Researcher: What is the target, and where does the binder sit?

Modeller: It is tRNA lysidine(34) synthetase TilS from an unclassified Chromobacterium, possibly just one domain. The site lies mostly near the start of the chain, across strands, a connecting loop and part of a helix.

Researcher: The target sequence is: PAAVPLAALDPTAECLVEEWGGVLSWEWRPRGLPAALLAQGLLLCPRQGGERLASAVGRKPVKNFLQEAGIAPPLRERWPLLCDAGGRLLALPGVAVDADLAAGPGWWPCWRPLPASSG

The starting nanobody is: QVQLVESGGGLAKPGGSLRLSCVATGTFSRPEKQGWYRQAPGKDRELVAEITRDGRPTYADSVKGRFTISRDDAKNAVYLQMSDLKSEDTAVYYCNIIVIGRYRGYVAILIYWGQGTRVTVSS

Predicted complex (target, then binder):
């Protein structure tokens, strides 16, 4: 699917992203994205290959994060990336937040794919 | 930020009635849909009733003819009139609203949920 702007995000709401067939939601966690980033506007972006995200032990390919989290292979190619307006990768919803951005308490994005029949 | 607060739940006898209310506060666009869902212990949350922006209601088969959804746009409120209550109506009832969020030309479909109000139907 194409990149989708996630405007007017309210982390107390679920956000239905019809183009991606899923629901983005948020949990407050000891390590998460600062609220200021959500207020600036975000993008839900497709993978293009070669993306990397910071971990506790260095930067790792997005592929590795998805495999380590047990994301089923058919879902890995279409797993959404959460990006800022400039295209900087911030998180893999439900999987990981960039470790350099999650220095303290903040919002953790969650992704719930919808069944095709209930959409 | 948007908050939804349900009220009106409680204990009822079979055949009785309750009226649930859900009041939304905060800044939001006119809802595209508003609704009531319920979750009984050990079950998934299920749609009970919803009403579209143009006022068209939809009901679960299990409640048709017994429950009525309505709204009061001036109060940002949605209601569920429950009549002829049965023990299987026992659940926590949640309201929601679905709104379009807009920011600098971008659009999002946002779903807000209330905290829930418990309805217990027993003799």

How do they meet?

Modeller: All structures here are predicted, and the outcomes are computed from them, not measured. Numbering runs sequentially along each chain, without an antibody scheme.

The binder mainly uses its CDR3 loop. Its I109 and I111 form backbone-to-backbone hydrogen bonds with target L16 and E14 respectively, as neighbouring strands do, while L110 rests against target C15. Binder Y103 covers target A7 and A8, Y106 meets target P5, and Y112 hydrogen-bonds to target D10. Framework W113 touches target E14. This design is our first template, the running best against which each variant is judged. Mutations are in the binder's CDR3 unless I say otherwise.

Researcher: What happens with Y to H at position 106 and I to H at 109?

Modeller: Predicted affinity is about the same, so the template stays. H106 still meets target P5. H109 loses target E18 but keeps the bond to target L16, which uses main-chain atoms and so need not depend on isoleucine.

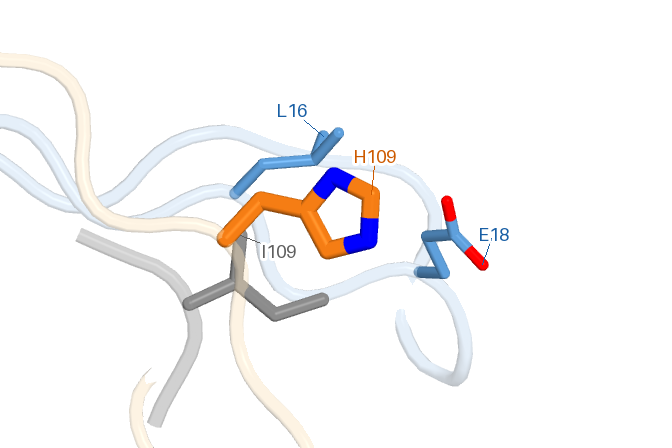
I to H at position 109, with the old side chain gray, the new one orange, and target L16 and E18 blue. These views use one predicted model apiece and draw its polar contacts as dashes; only those that persist from model to model count as bonds in the text.

Researcher: And Y to F at position 103, V to I at 107, I to V at 109 and I to P at 111?

Modeller: These are predicted to impair binding severely, and no reliable complex emerges. Proline lacks a backbone NH and could disrupt the pairing with target E14, though its effect is not isolated.

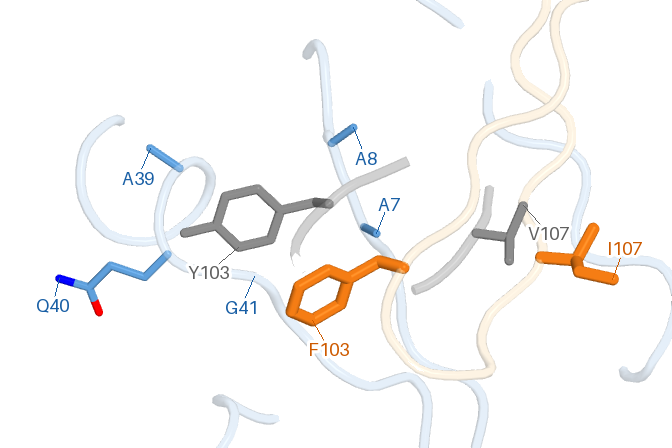
Y to F at position 103 and V to I at 107, overlaid on the template's pose near target A7 and A8.

Researcher: What about G to K at position 101, Y to V at 103, I to R at 109 and I to K at 111?

Modeller: This is expected to be a far weaker binder, with no dependable placement. Target E18 and E14 might seem to invite positive charges, but losing the isoleucines that lie against them may cost more.

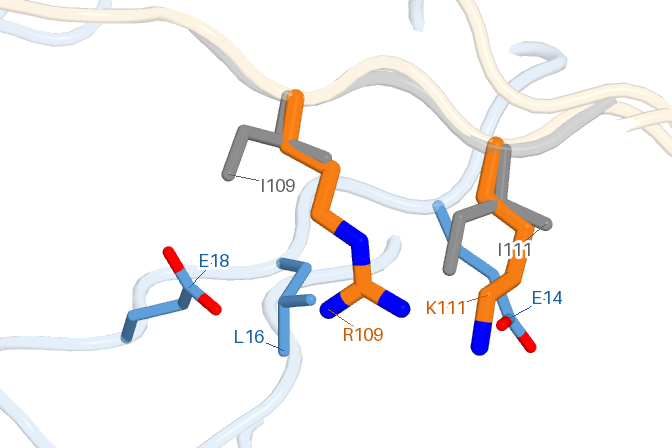
I to R at position 109 and I to K at 111, overlaid near target E14, L16 and E18.

Researcher: How about R to F at position 102, I to W at 109 and L to Y at 110?

Modeller: Predicted affinity is much lower. Large rings may crowd the stretch that runs along target C15 and L16, but the arrangement is too uncertain to confirm that.

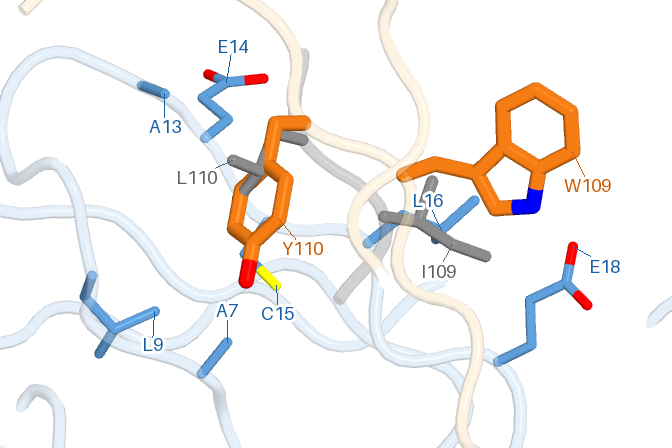
L to Y at position 110 and I to W at 109, with target C15, L16 and E18.

Researcher: Y to M at position 103, V to L at 107 and L to V at 110?

Modeller: By the model, this variant is far less likely to bind, and its position is unresolved. All three new residues are hydrophobic, so shape may matter: the ring over target A7 and A8 goes, and valine has less reach toward target C15.

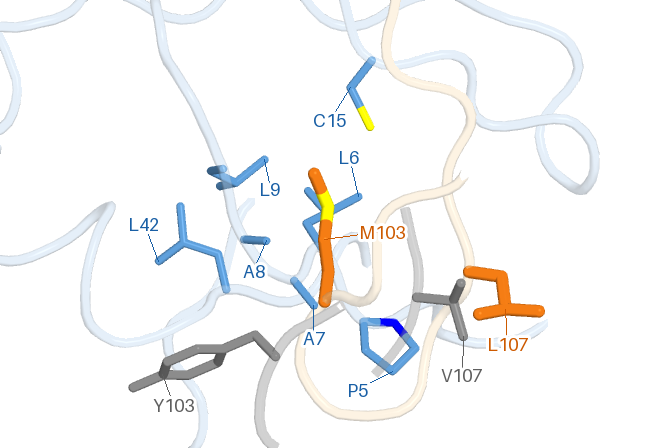
Y to M at position 103 and V to L at 107, overlaid near target P5, A7 and A8.

Researcher: What do Y to F at position 103 and I to V at 111 do?

Modeller: They are predicted to diminish binding sharply. The binder loses only a hydroxyl from the ring beside target A7 and A8, and one carbon beside target E14. With no trustworthy structure, the contacts do not explain so large a drop.

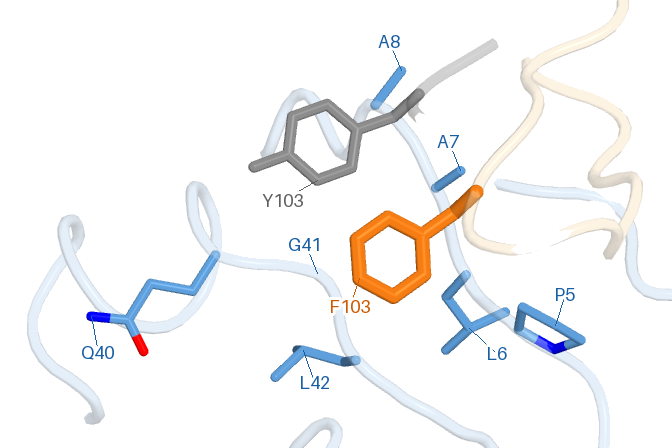
Y to F at position 103, overlaid near target A7 and A8.

Researcher: And A to H at position 108, I to E at 109 and L to I at 110?

Modeller: These are predicted to improve binding, and all three enter the template. Where A108 only grazes the target, H108 lies against target L6 and C15 and hydrogen-bonds to the backbone of target P5. E109 keeps the bond to target L16, and I110 still meets target C15. Binder Y103 gains target L6, while Y112 loses its packing against target D10. Filling the space at 108 is a plausible cause, though the mutations come together.

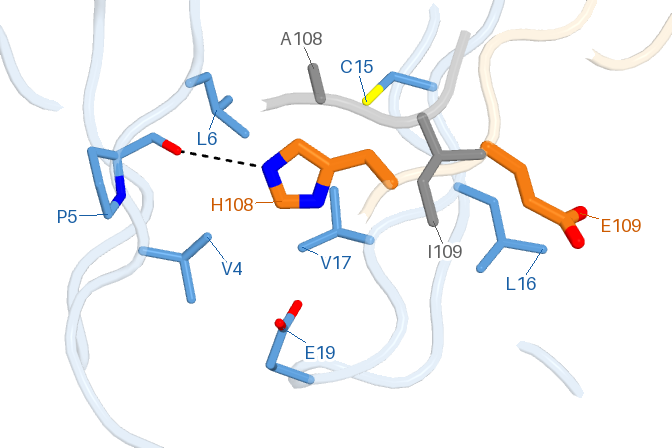
I to E at position 109 and A to H at 108, with target P5, L6, C15 and L16.

Researcher: What about Y to R at position 106, H to E at 108 and I to A at 110?

Modeller: A much weaker binder is expected, with no clear docking position. The template's Y106 spans target V4, P5 and E19. Removing that ring, putting a charge beside target L6 and shortening the contact with target C15 probably all erode nonpolar packing.

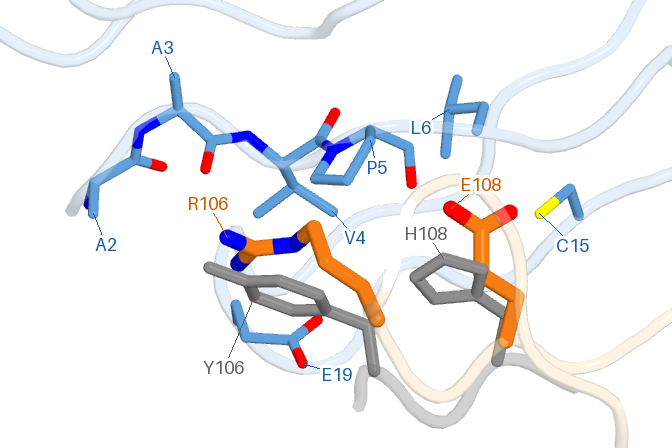
H to E at position 108 and Y to R at 106, overlaid near target V4, P5, L6 and C15.

Researcher: Y to I at position 103 and Y to W at 112?

Modeller: The pair is predicted to boost binding, and both are carried forward. I103 keeps target P5 and L6 but gives up A7. Whereas Y112 packs only against target A13, W112 also covers target D10 and hydrogen-bonds to D10 and T12. Its larger ring, with an NH donor, may suit this polar loop, although neither mutation appears alone. Binder Q1 also gains target T12, and I111 loses packing against target E14 while keeping its backbone bond.

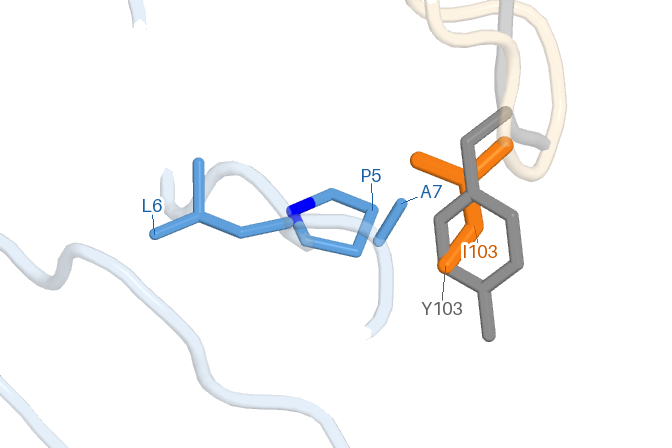
Y to I at position 103, with target P5, L6 and A7.

Researcher: How about I to V at position 103, R to E at 104, Y to D at 106 and I to F at 111?

Modeller: Predicted affinity is far lower, and the complex is poorly defined. In the template, I103, R104 and Y106 all touch target P5. The new acids may cover that nonpolar ring badly, and D106 could repel target E19.

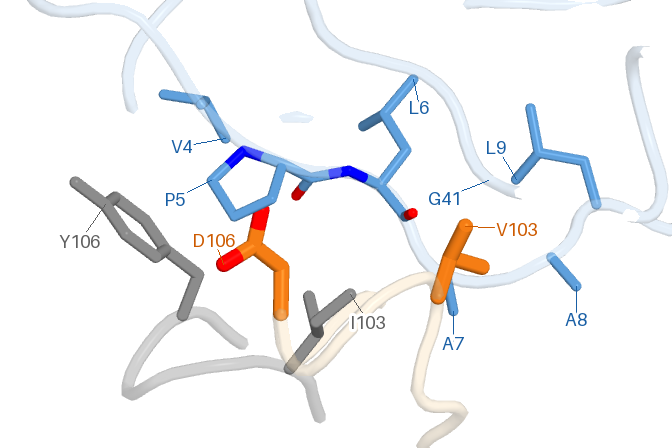
Y to D at position 106 and I to V at 103, overlaid near target V4, P5 and L6.

Researcher: And R to F at position 104, Y to Q at 106 and V to K at 107?

Modeller: Binding becomes much less likely, by the model. Two residues touching target P5 change, as does a valine that skims target E19. Disturbed packing is possible, but no credible new contacts are available to check.

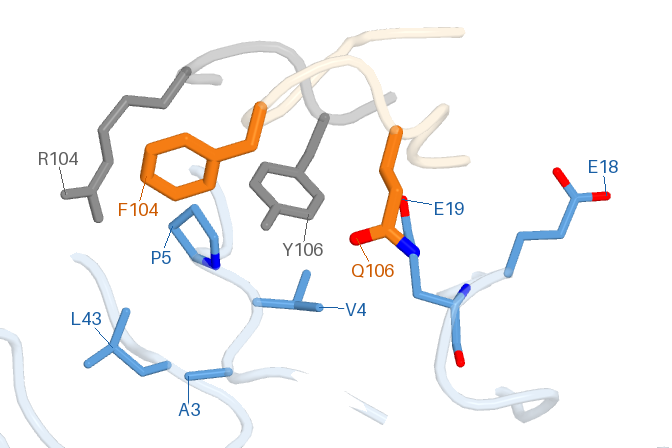
R to F at position 104 and Y to Q at 106, overlaid near target V4, P5 and E19.

Researcher: What comes of Y to H at position 106, H to Y at 108 and I to D at 110?

Modeller: They are predicted to impair binding greatly, leaving the placement uncertain. H106 is tolerated in the first variant, so suspicion falls on a bulky tyrosine beside target L6, or a charge replacing the hydrophobic contact with target C15.

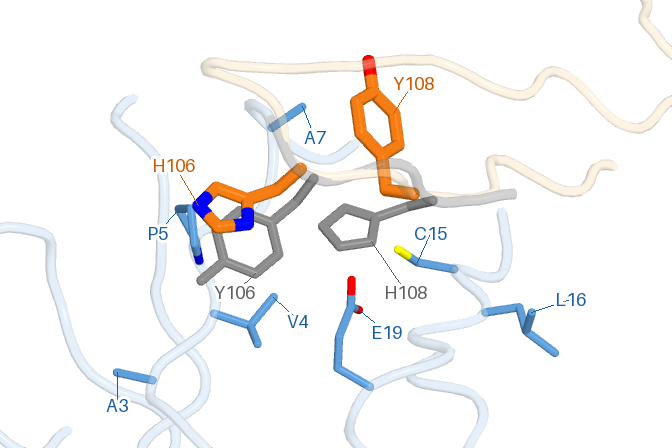
H to Y at position 108 and Y to H at 106, overlaid near target P5, C15 and E19.

Researcher: I to A at position 100, Y to F at 106, H to I at 108 and W to Y at 112?

Modeller: This variant is expected to bind far more weakly. Position 100 has no lasting target contact either way, and F106 adds target A2. However, I108 touches only target V4, giving up L6, C15 and the bond to P5, while Y112 lacks the bonds to target D10 and T12. Binder Q1, I103 and E109 also lose packing, though I111 regains some. Such scattered changes suggest that the loop shifts.

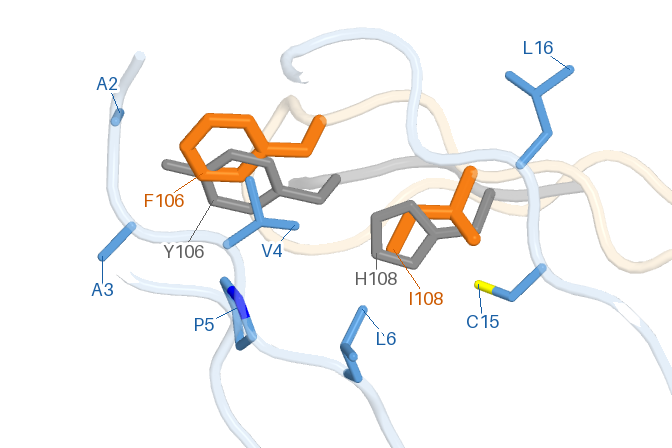
H to I at position 108 and Y to F at 106, with target A2, V4, P5 and L6.

Researcher: What about R to Y at position 104, E to D at 109 and I to R at 110?

Modeller: Predicted affinity drops steeply, and no convincing complex appears. Aspartate tends to disfavor strand geometry, which could strain the pairing with target L16, and arginine may be a poor partner for target C15.

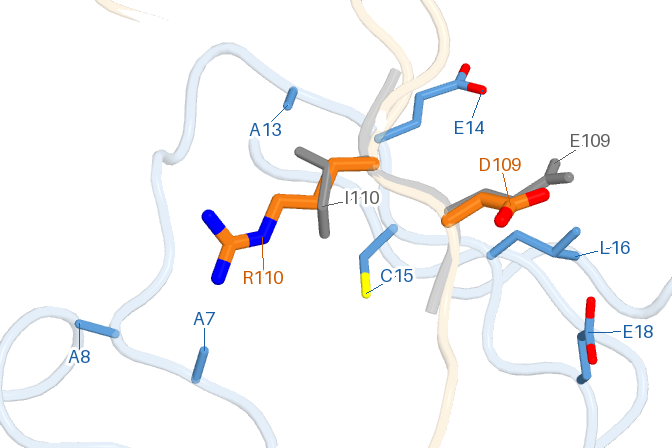
E to D at position 109 and I to R at 110, with target E14, C15 and L16.

Researcher: And R to M at position 104, I to N at 110 and W to V at 112?

Modeller: These are predicted to diminish binding heavily. The geometry is unreliable, but valine's side chain cannot reproduce tryptophan's bonds to target D10 and T12, and asparagine makes the neighbour of target C15 polar.

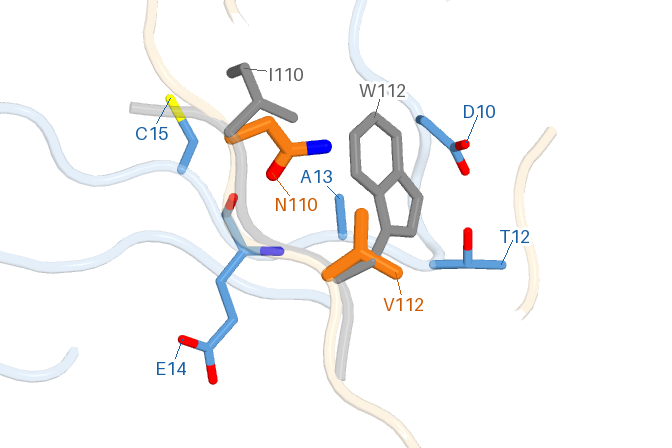
W to V at position 112 and I to N at 110, overlaid near target D10, T12 and C15.

Researcher: I to R at position 103 and Y to S at 106?

Modeller: Predicted binding is essentially unchanged, and the template stands. R103 keeps target P5 and L6, adds A7 and G41, and bonds to the L6 backbone, whereas S106 only brushes target V4 and P5. Binder H108 moves its bond from target P5 to A7, I110 leaves target C15, and W112 loses its bond to target T12. The gains and losses may cancel.

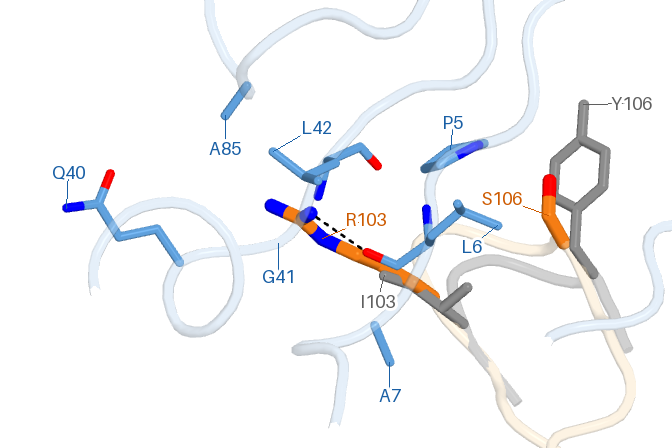
I to R at position 103 and Y to S at 106, with target P5, L6, A7 and G41.

Researcher: How about Q to M at position 34, Y to H at 106, H to I at 108 and E to H at 109?

Modeller: This is expected to be a stronger binder, and all four mutations are kept. H106 retains target V4, P5 and E19 and adds a hydrogen bond to E19. I108 gives up the bond to target P5 but nestles against target L6, C15 and now V17, a nonpolar patch suited to isoleucine. H109 preserves the bond to target L16. Binder position 34, in CDR1, has no stable target contact before or after.

Meanwhile, binder Q1 leaves target T12, I110 leaves target C15, and W112 loses its bond to target T12. No single mutation can take the credit, and since H106 and I108 each also occur in much poorer variants, their value probably depends on their neighbours.

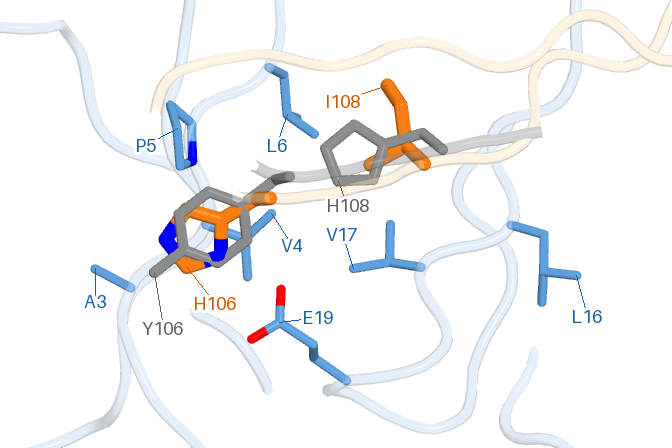
H to I at position 108 and Y to H at 106, with target P5, L6, V17 and E19.

Researcher: Which design is best overall?

Modeller: That variant, with this sequence: QVQLVESGGGLAKPGGSLRLSCVATGTFSRPEKMGWYRQAPGKDRELVAEITRDGRPTYADSVKGRFTISRDDAKNAVYLQMSDLKSEDTAVYYCNIIVIGRIRGHVIHIIWWGQGTRVTVSS

It differs from the start by M34, I103, H106, I108, H109, I110 and W112. Its predicted affinity is far higher, and its interface is modelled with confidence.

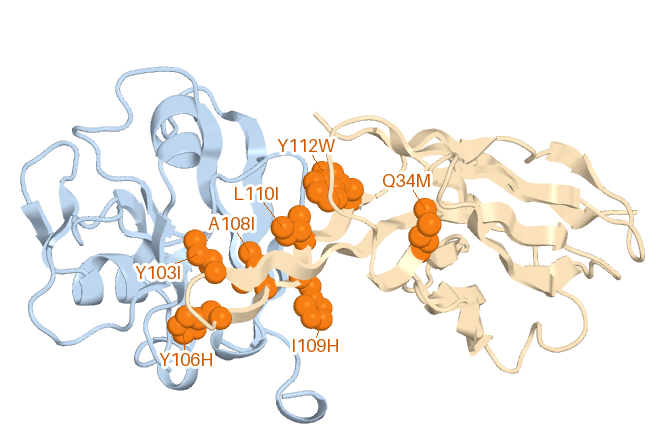
The whole final complex, with the target pale blue, the binder pale orange and side chains that differ from the start as orange spheres.

Researcher: What does this target want from a binder?

Modeller: The predictions favor a CDR3 whose backbone at 109 and 111 pairs with target L16 and E14, supported by a hydrogen bond from framework W113 to target E14. Position 109 accepts isoleucine, glutamate or histidine. The best combination has isoleucine at 108 against target L6, C15 and V17, tryptophan at 112 bonding to target D10, and histidine at 106 covering target V4 and P5 while bonding to E19. Binder I103 and R104 also cover target P5, with tyrosine or arginine workable at 103 in some settings.

They also favor keeping leucine or isoleucine at 110, isoleucine at 111 and arginine at 104, and avoiding acids at 106 and 108. Every variant departing from those choices has much lower predicted affinity, but each carries several mutations, so these cautions remain inferences.